# A Minibinder for a Glutaredoxin Family Protein, One Substitution at a Time

The target is a glutaredoxin family protein from unclassified Prochlorococcus; its sequence is MAAFSLVLYTRKGCCLCEGLEKKLRELKLNKVTPQLSLRVVDIDHQLTPADVRERYNLEVPVMCIGPSDSLHKLIPLPRVSPRLNGEGLLKWLQKTCLNALESF

The starting design, a minibinder of 88 residues, is HRDLRRRIIRRLRDMIREMKSNFSDEDQYADFKNSLRYAISLLEQGESAESVIKIIYSAYRFLEEFDVPGGEEGRARLAAMMDALRAA

Every structure and every effect described here is computed; nobody has measured binding for this document.

## F66Y and D67R

What happens when binder residue F66, in helix 3, becomes tyrosine while D67, in the loop just after it, becomes arginine? Predicted binding is improved, and the candidate becomes the new template. F66 lies against the target's L16, P82 and R83; Y66 keeps L16 and P82. D67 forms a salt bridge with the target's R83, whereas R67 rests against R83 with a like charge. On charge alone that swap should cost something, so the contacts do not explain the gain, nor which substitution earns it.

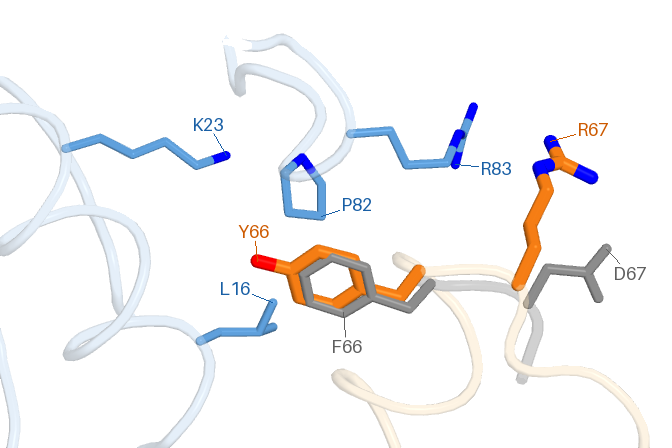
F66Y and D67R in close-up, with the old side chains gray, the new ones orange, and target residues L16, K23, P82 and R83 blue. The close-ups each come from a single predicted structure, whose polar contacts are dashed; only those that persist from model to model count as bonds in the text.

## E26P and Y57H

Now take two helical positions on the binder: E26, in helix 2, becomes proline, and Y57, in helix 3, becomes histidine. Does the prediction move? It stays about where it was, so the template is kept. Position 26 has no steady contact with the target before or after. Y57 rests against the target's L58, and H57 does the same. Histidine is also aromatic, which may be why it can stand in here.

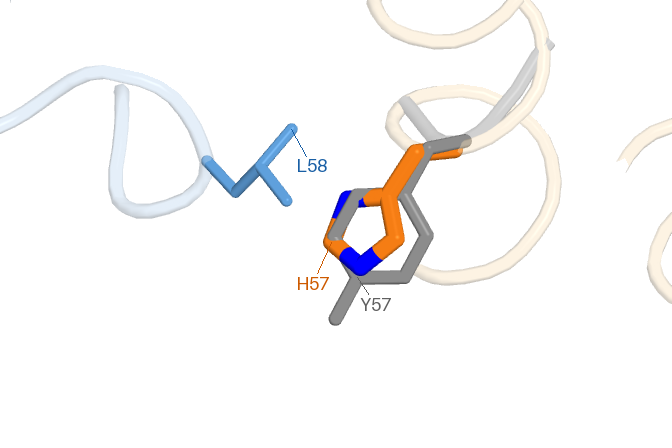
Y57H in close-up, with target residue L58.

## S35K and Y66N

Suppose S35, in helix 2, becomes lysine, and the newly placed Y66 becomes asparagine. How does the pair fare? It is predicted to be very harmful, and the template stands. S35 hydrogen-bonds to the backbone of the target's G13 and touches C15, while Y66 lies against L16 and P82. With both replaced, the model no longer settles on a reliable way to dock, so there are no new contacts to read. One plausible reason is that long, charged lysine does not fit where small serine sat, but the pair leaves the blame unassigned.

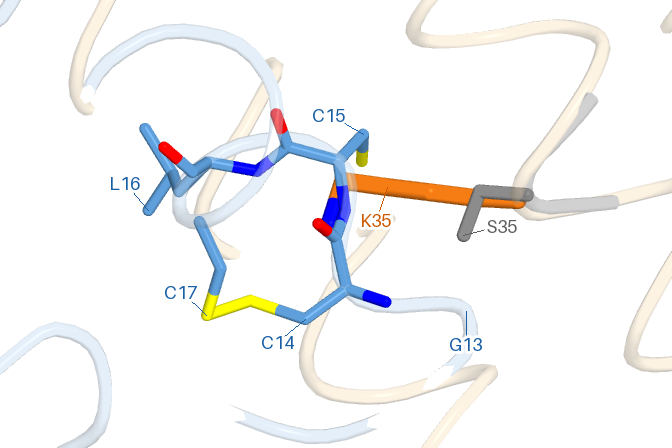
S35K laid onto the earlier design's pose, with target residues G13, C14, C15, L16 and C17.

## K54I and E65A

Two charged residues of helix 3 come next: K54 becomes isoleucine and E65 becomes alanine. Can the binder do without those charges? The calculation strongly disfavors the candidate, and the template is unchanged. K54 lies along the target's R11 despite their like charges. E65 touches L16 and P82, and its own backbone hydrogen-bonds to R83. The variant again has no dependable docked arrangement. Alanine is small and uncharged, so lost reach at position 65 may contribute, though K54I could matter as much.

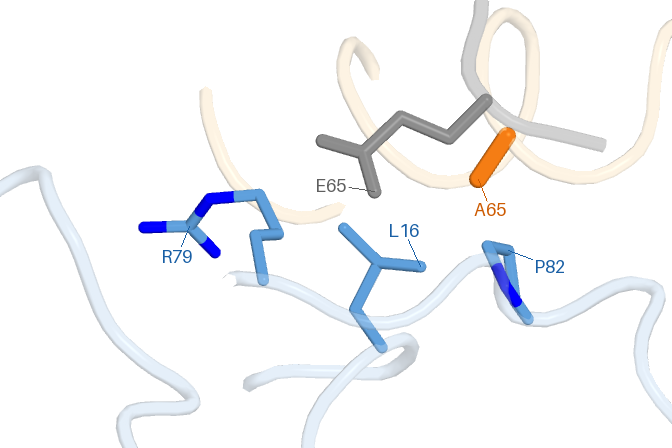
E65A laid onto the earlier design's pose, with target residues L16, R79 and P82.

## D31R and Y38F

What if helix 2 changes at two places, with D31 reversed in charge to arginine and Y38 stripped of its hydroxyl to give phenylalanine? Predicted binding is unchanged, and the template is retained. In the template D31 only grazes the target's C15 and G19. R31 does more: it hydrogen-bonds to the backbone of C15 and lies against E18 and G19. F38 keeps Y38's contacts with K12 and G13. The ring seems to be enough at position 38, while the extra contacts at 31 bring no visible gain.

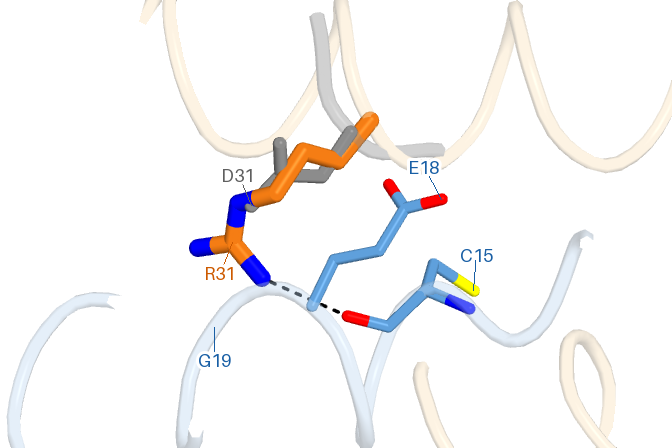
D31R in close-up, with target residues C15, E18 and G19.

## S35H and K54E

Here S35 becomes histidine and K54 becomes glutamate, which places a negative charge near the target's R11. Does opposite charge pay off? This candidate scores far below the template, which is carried on. S35's hydrogen bond to the backbone of G13 and K54's contact with R11 have no readable replacements, because the docked pose is lost. Histidine, like lysine before it, is much larger than serine, so crowding at position 35 is a reasonable suspicion. The contacts cannot show what K54E does by itself.

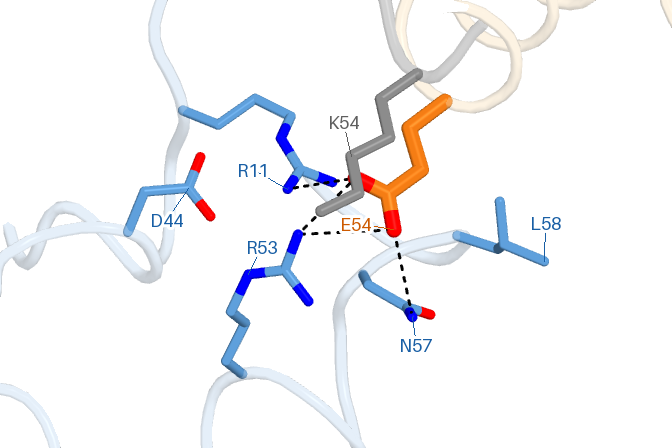
K54E in close-up, with target residues R11, D44, R53, N57 and L58.

## D31L and S35G

And if D31 becomes leucine while S35 shrinks to glycine? Predicted affinity rises, and this candidate is the new template. L31 rests against the target's E18 and G19, where D31 had only glancing contact with C15 and G19. G35 gives up serine's hydrogen bond to the backbone of G13 and merely skims G13 and C15. Elsewhere, the binder's E65 loses its contact with L16. Removing a negative charge near E18 may help, but D31R removed it too, without a gain, so how the credit divides remains open.

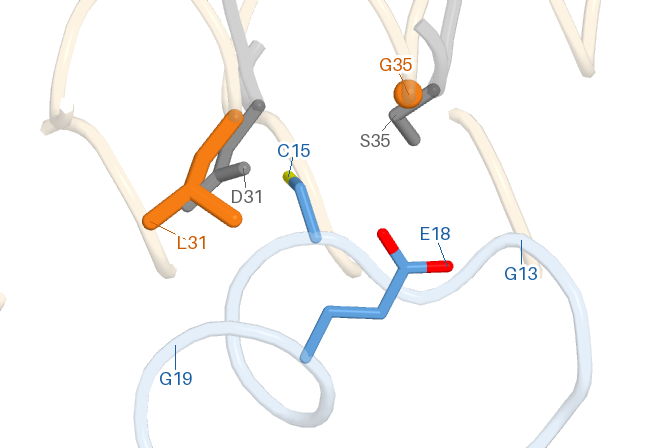
D31L and S35G in close-up, with target residues G13, C15, E18 and G19.

## S58L and Y66L

Would more greasy surface on helix 3 help, with S58 and Y66 both turned to leucine? The pair is predicted to be very harmful, so the template stays. S58 sits against the target's C14, and Y66 against L16 and P82. The model finds no trustworthy pose for the variant. Leucine is bulkier than serine and lacks tyrosine's aromatic ring, and either difference could be at work; the candidate does not separate them.

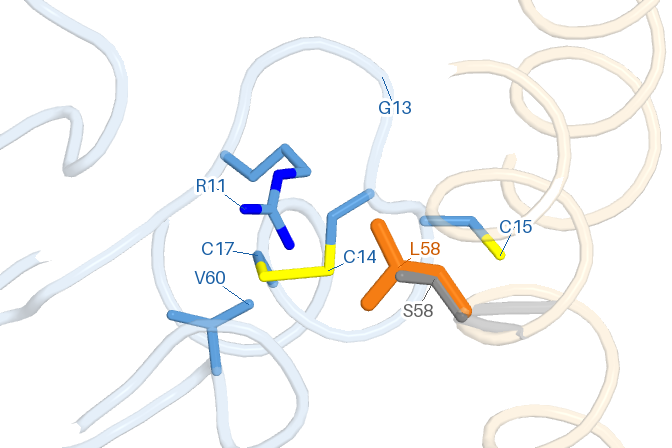
S58L laid onto the earlier design's pose, with target residues R11, G13, C14, C15, C17 and V60.

## Y38R and F62I

Two aromatic residues are replaced together, Y38 in helix 2 by arginine and F62 in helix 3 by isoleucine. What does that do? Predicted binding is greatly reduced, and the template is kept. R38 still touches the target's G13 but leaves K12, whose positive charge it shares. I62 keeps both of F62's neighbors, C15 and L16. Nearby, the binder's R61 loses a hydrogen bond to the backbone of L58, and Y66 loses L16. Like charge near K12 may be part of the trouble, although the ring lost at 62 could be too.

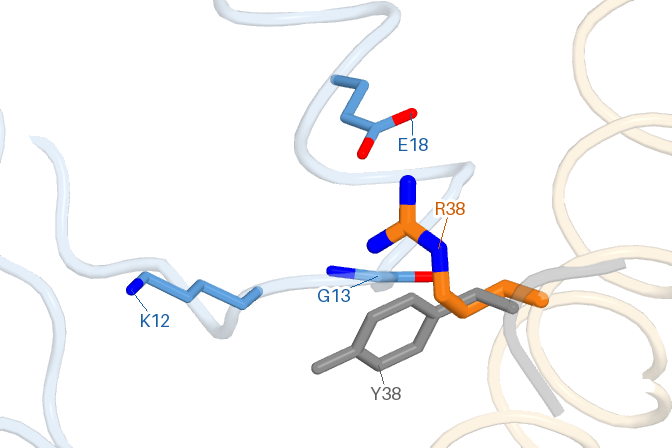
Y38R in close-up, with target residues K12, G13 and E18.

## Y38L and R61L

What if position 38 takes a leucine instead, and R61 in helix 3 becomes leucine as well? The calculation disfavors this by a wide margin, and the template does not change. L38 keeps G13 but, like R38, loses K12. R61 touches the target's L16 and hydrogen-bonds to the backbones of L58, E59 and V60, with R79's like charge close by; L61 only brushes L16, L58, V60 and R79. The binder's E65 gains contact with R79, while L31 loses E18. Leucine cannot make arginine's hydrogen bonds, a possible cause that this pair cannot confirm.

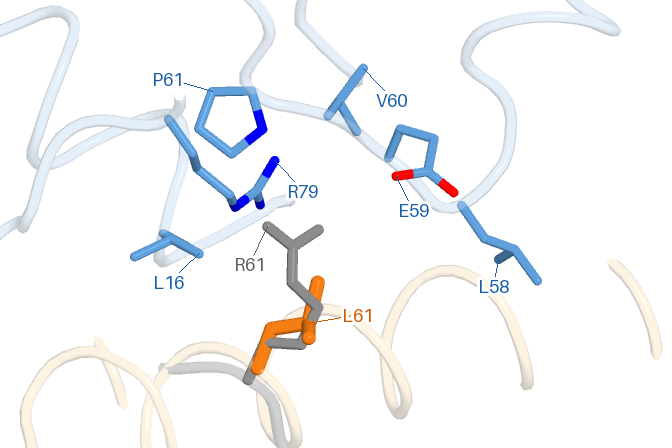
R61L in close-up, with target residues L16, L58, E59, V60, P61 and R79.

## S58E and E65I

Consider moving a negative charge along helix 3: S58 becomes glutamate and E65 becomes isoleucine. Is it a fair trade? Predicted affinity falls sharply, and the template remains. E58 still meets the target's C14. In the template E65 forms a salt bridge with R79, touches P82 and hydrogen-bonds through its backbone to R83; I65 keeps P82 and adds L16, but the other two links disappear. R61 also loses its hydrogen bonds to the backbones of L58 and E59. Uncharged isoleucine cannot pair with R79, which probably hurts, though S58E may share the blame.

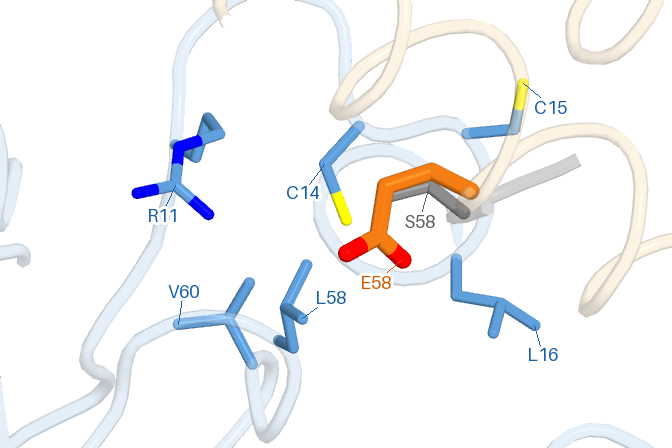
S58E in close-up, with target residues R11, C14, C15, L16, L58 and V60.

## Y57H and R61Q

Y57H returns, this time beside R61Q. How much does the arginine matter? Predicted binding is unchanged, and the template holds. H57 stays against the target's L58 and adds a hydrogen bond to its backbone. Q61 loses all three of R61's backbone hydrogen bonds, leaving only light contact with L16, L58, V60 and R79. Those bonds therefore look dispensable, at least in this pairing. Glutamine is polar, as arginine is, which may make it an easier substitute than leucine.

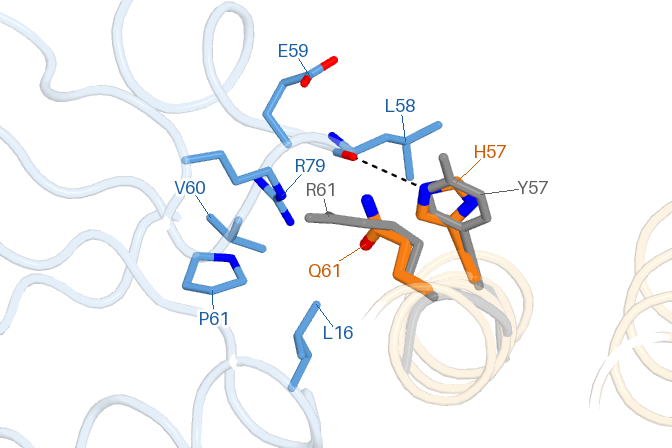
R61Q and Y57H in close-up, with target residues L16, L58, E59, V60, P61 and R79.

## I55L and A59I

Can helix 3 be repacked with similar or larger nonpolar side chains, I55 to leucine and A59 to isoleucine? The change is predicted to be harmless, neither gain nor loss, so the template stays in place. L55 keeps I55's contacts with the target's R11 and G13, as expected from two nonpolar residues of equal size. I59 now rests against C15, which A59 scarcely reaches. K54 also gains N57 and E65 regains L16, yet none of this lifts the prediction.

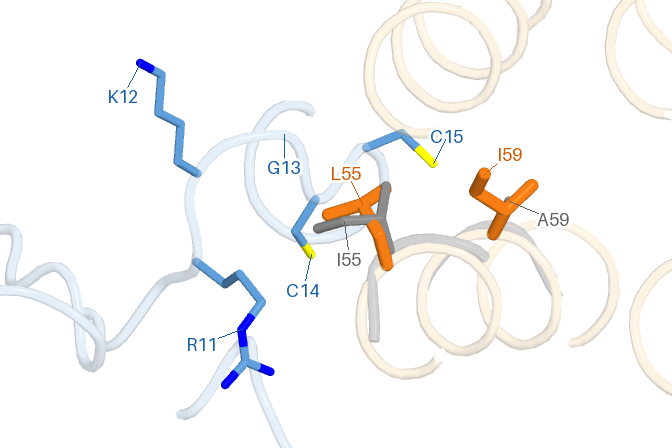
I55L and A59I in close-up, with target residues R11, K12, G13, C14 and C15.

## L31F and I55K

What about a larger ring at position 31 and a charge at position 55? Together, L31F and I55K score far below the template, which is retained. F31 keeps the target's E18 and G19 and adds K22. K55 touches R11, K12 and G13, but sets its positive charge close to R11. K54 loses R11, S58 trades C14 for a hydrogen bond to the backbone of C15, E65 gains L16, and R61 loses its bond to the backbone of E59. Repulsion around R11 is a likely contributor, while L31F's share is unknown.

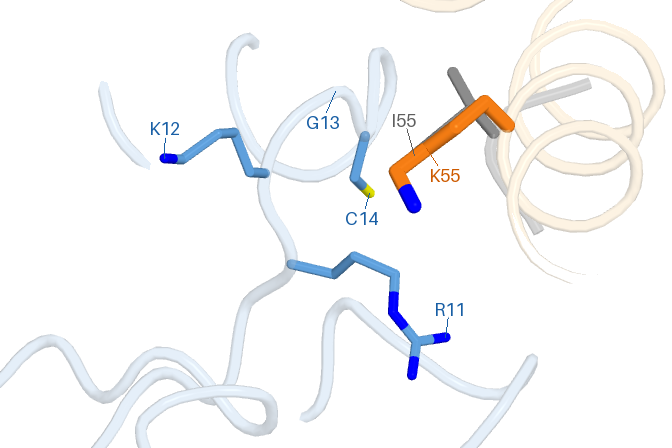
I55K in close-up, with target residues R11, K12, G13 and C14.

## A59G and Y66H

Suppose A59 shrinks to glycine and Y66 becomes histidine, both in helix 3. Does either loss show? Predicted binding holds level, and the template is kept. G59, like A59, has only slight contact with the target's C15. H66 leaves L16 but stays against P82. Histidine still offers an aromatic ring, which may explain why it is tolerated.

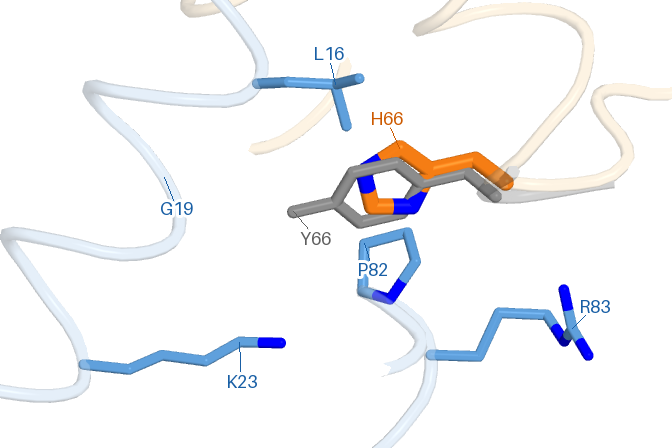
Y66H in close-up, with target residues L16, G19, K23, P82 and R83.

## F62W and E65K

What if F62 grows into tryptophan while E65 reverses its charge to lysine? The candidate is predicted to be severely harmful, and the template stands. F62's contacts with the target's C15 and L16, and E65's with R79, P82 and R83, give way to no reliable pose. Lysine would bring positive charge toward R79, a probable problem, but tryptophan's extra bulk could be another.

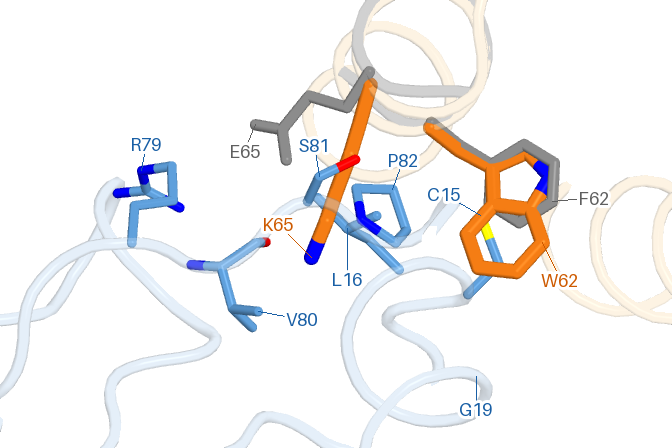
E65K and F62W laid onto the earlier design's pose, with target residues C15, L16, G19, R79, V80, S81 and P82.

## L31P and R67Q

Finally, L31 in helix 2 becomes proline and R67 in the loop becomes glutamine. Where does that leave the design? Predicted binding drops steeply, and the template is kept. P31 touches the target's C15 and E18 but loses G19. Q67 stays against R83 and gains a hydrogen bond to it. N34 also gains a hydrogen bond to E18, S58 one to the backbone of C15, and E65 a contact with L16. Proline often disturbs a helix, so it is the likelier suspect, though the pair does not prove it.

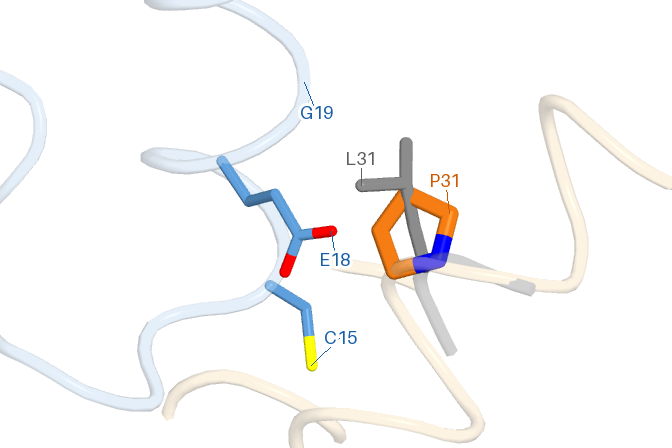
L31P in close-up, with target residues C15, E18 and G19.

## The design that remains

Which design comes out on top? It is the starting design with F66Y, D67R, D31L and S35G, and it scores far above the start in the calculation: HRDLRRRIIRRLRDMIREMKSNFSDEDQYALFKNGLRYAISLLEQGESAESVIKIIYSAYRFLEEYRVPGGEEGRARLAAMMDALRAA

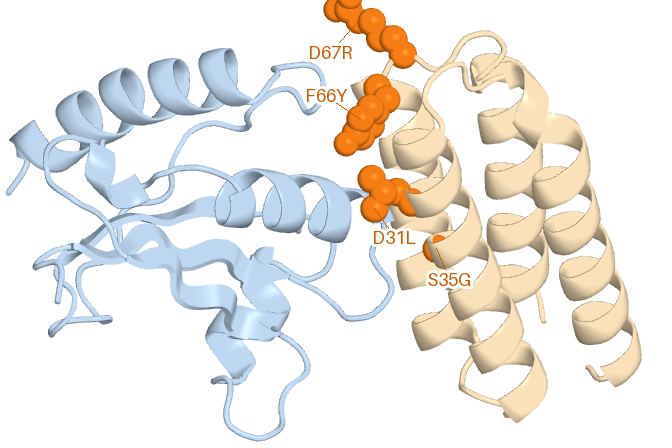
The whole final complex, with the target pale blue, the binder pale orange, and the side chains that differ from the start as orange spheres.

## What this target wants from a binder

The predictions favor two binder helices, 2 and 3, with most of the contacts on helix 3. Most substitutions were tried in pairs, so these lessons are leanings.

At position 38, beside K12 and G13, an aromatic ring is favored: phenylalanine matches tyrosine, while arginine and leucine appear only in failing pairs. Position 66, near L16 and P82, follows the same pattern, accepting phenylalanine, tyrosine or histidine, but not asparagine or leucine in the pairs tried. Position 62 is best left as phenylalanine, since isoleucine and tryptophan both come with large losses.

Position 65 favors glutamate, which can pair with R79; alanine, isoleucine and lysine all sit in failing pairs. Position 54 favors lysine despite nearby R11, for reasons the contacts do not reveal. Position 55 wants a nonpolar side chain, isoleucine or leucine, and lysine is a risk there.

Small residues suit positions 35 and 58. At position 31 leucine belongs to the best design and arginine is tolerated, while phenylalanine and proline are doubtful. Arginine at 67 is favored alongside tyrosine at 66, though its like charge near R83 leaves that unexplained.

Positions 57 and 59 are forgiving, and 61 accepts glutamine, though leucine there is suspect. What the predictions advise against is bulk at 35 or 58, lost rings at 38 or 66, and a missing negative charge at 65.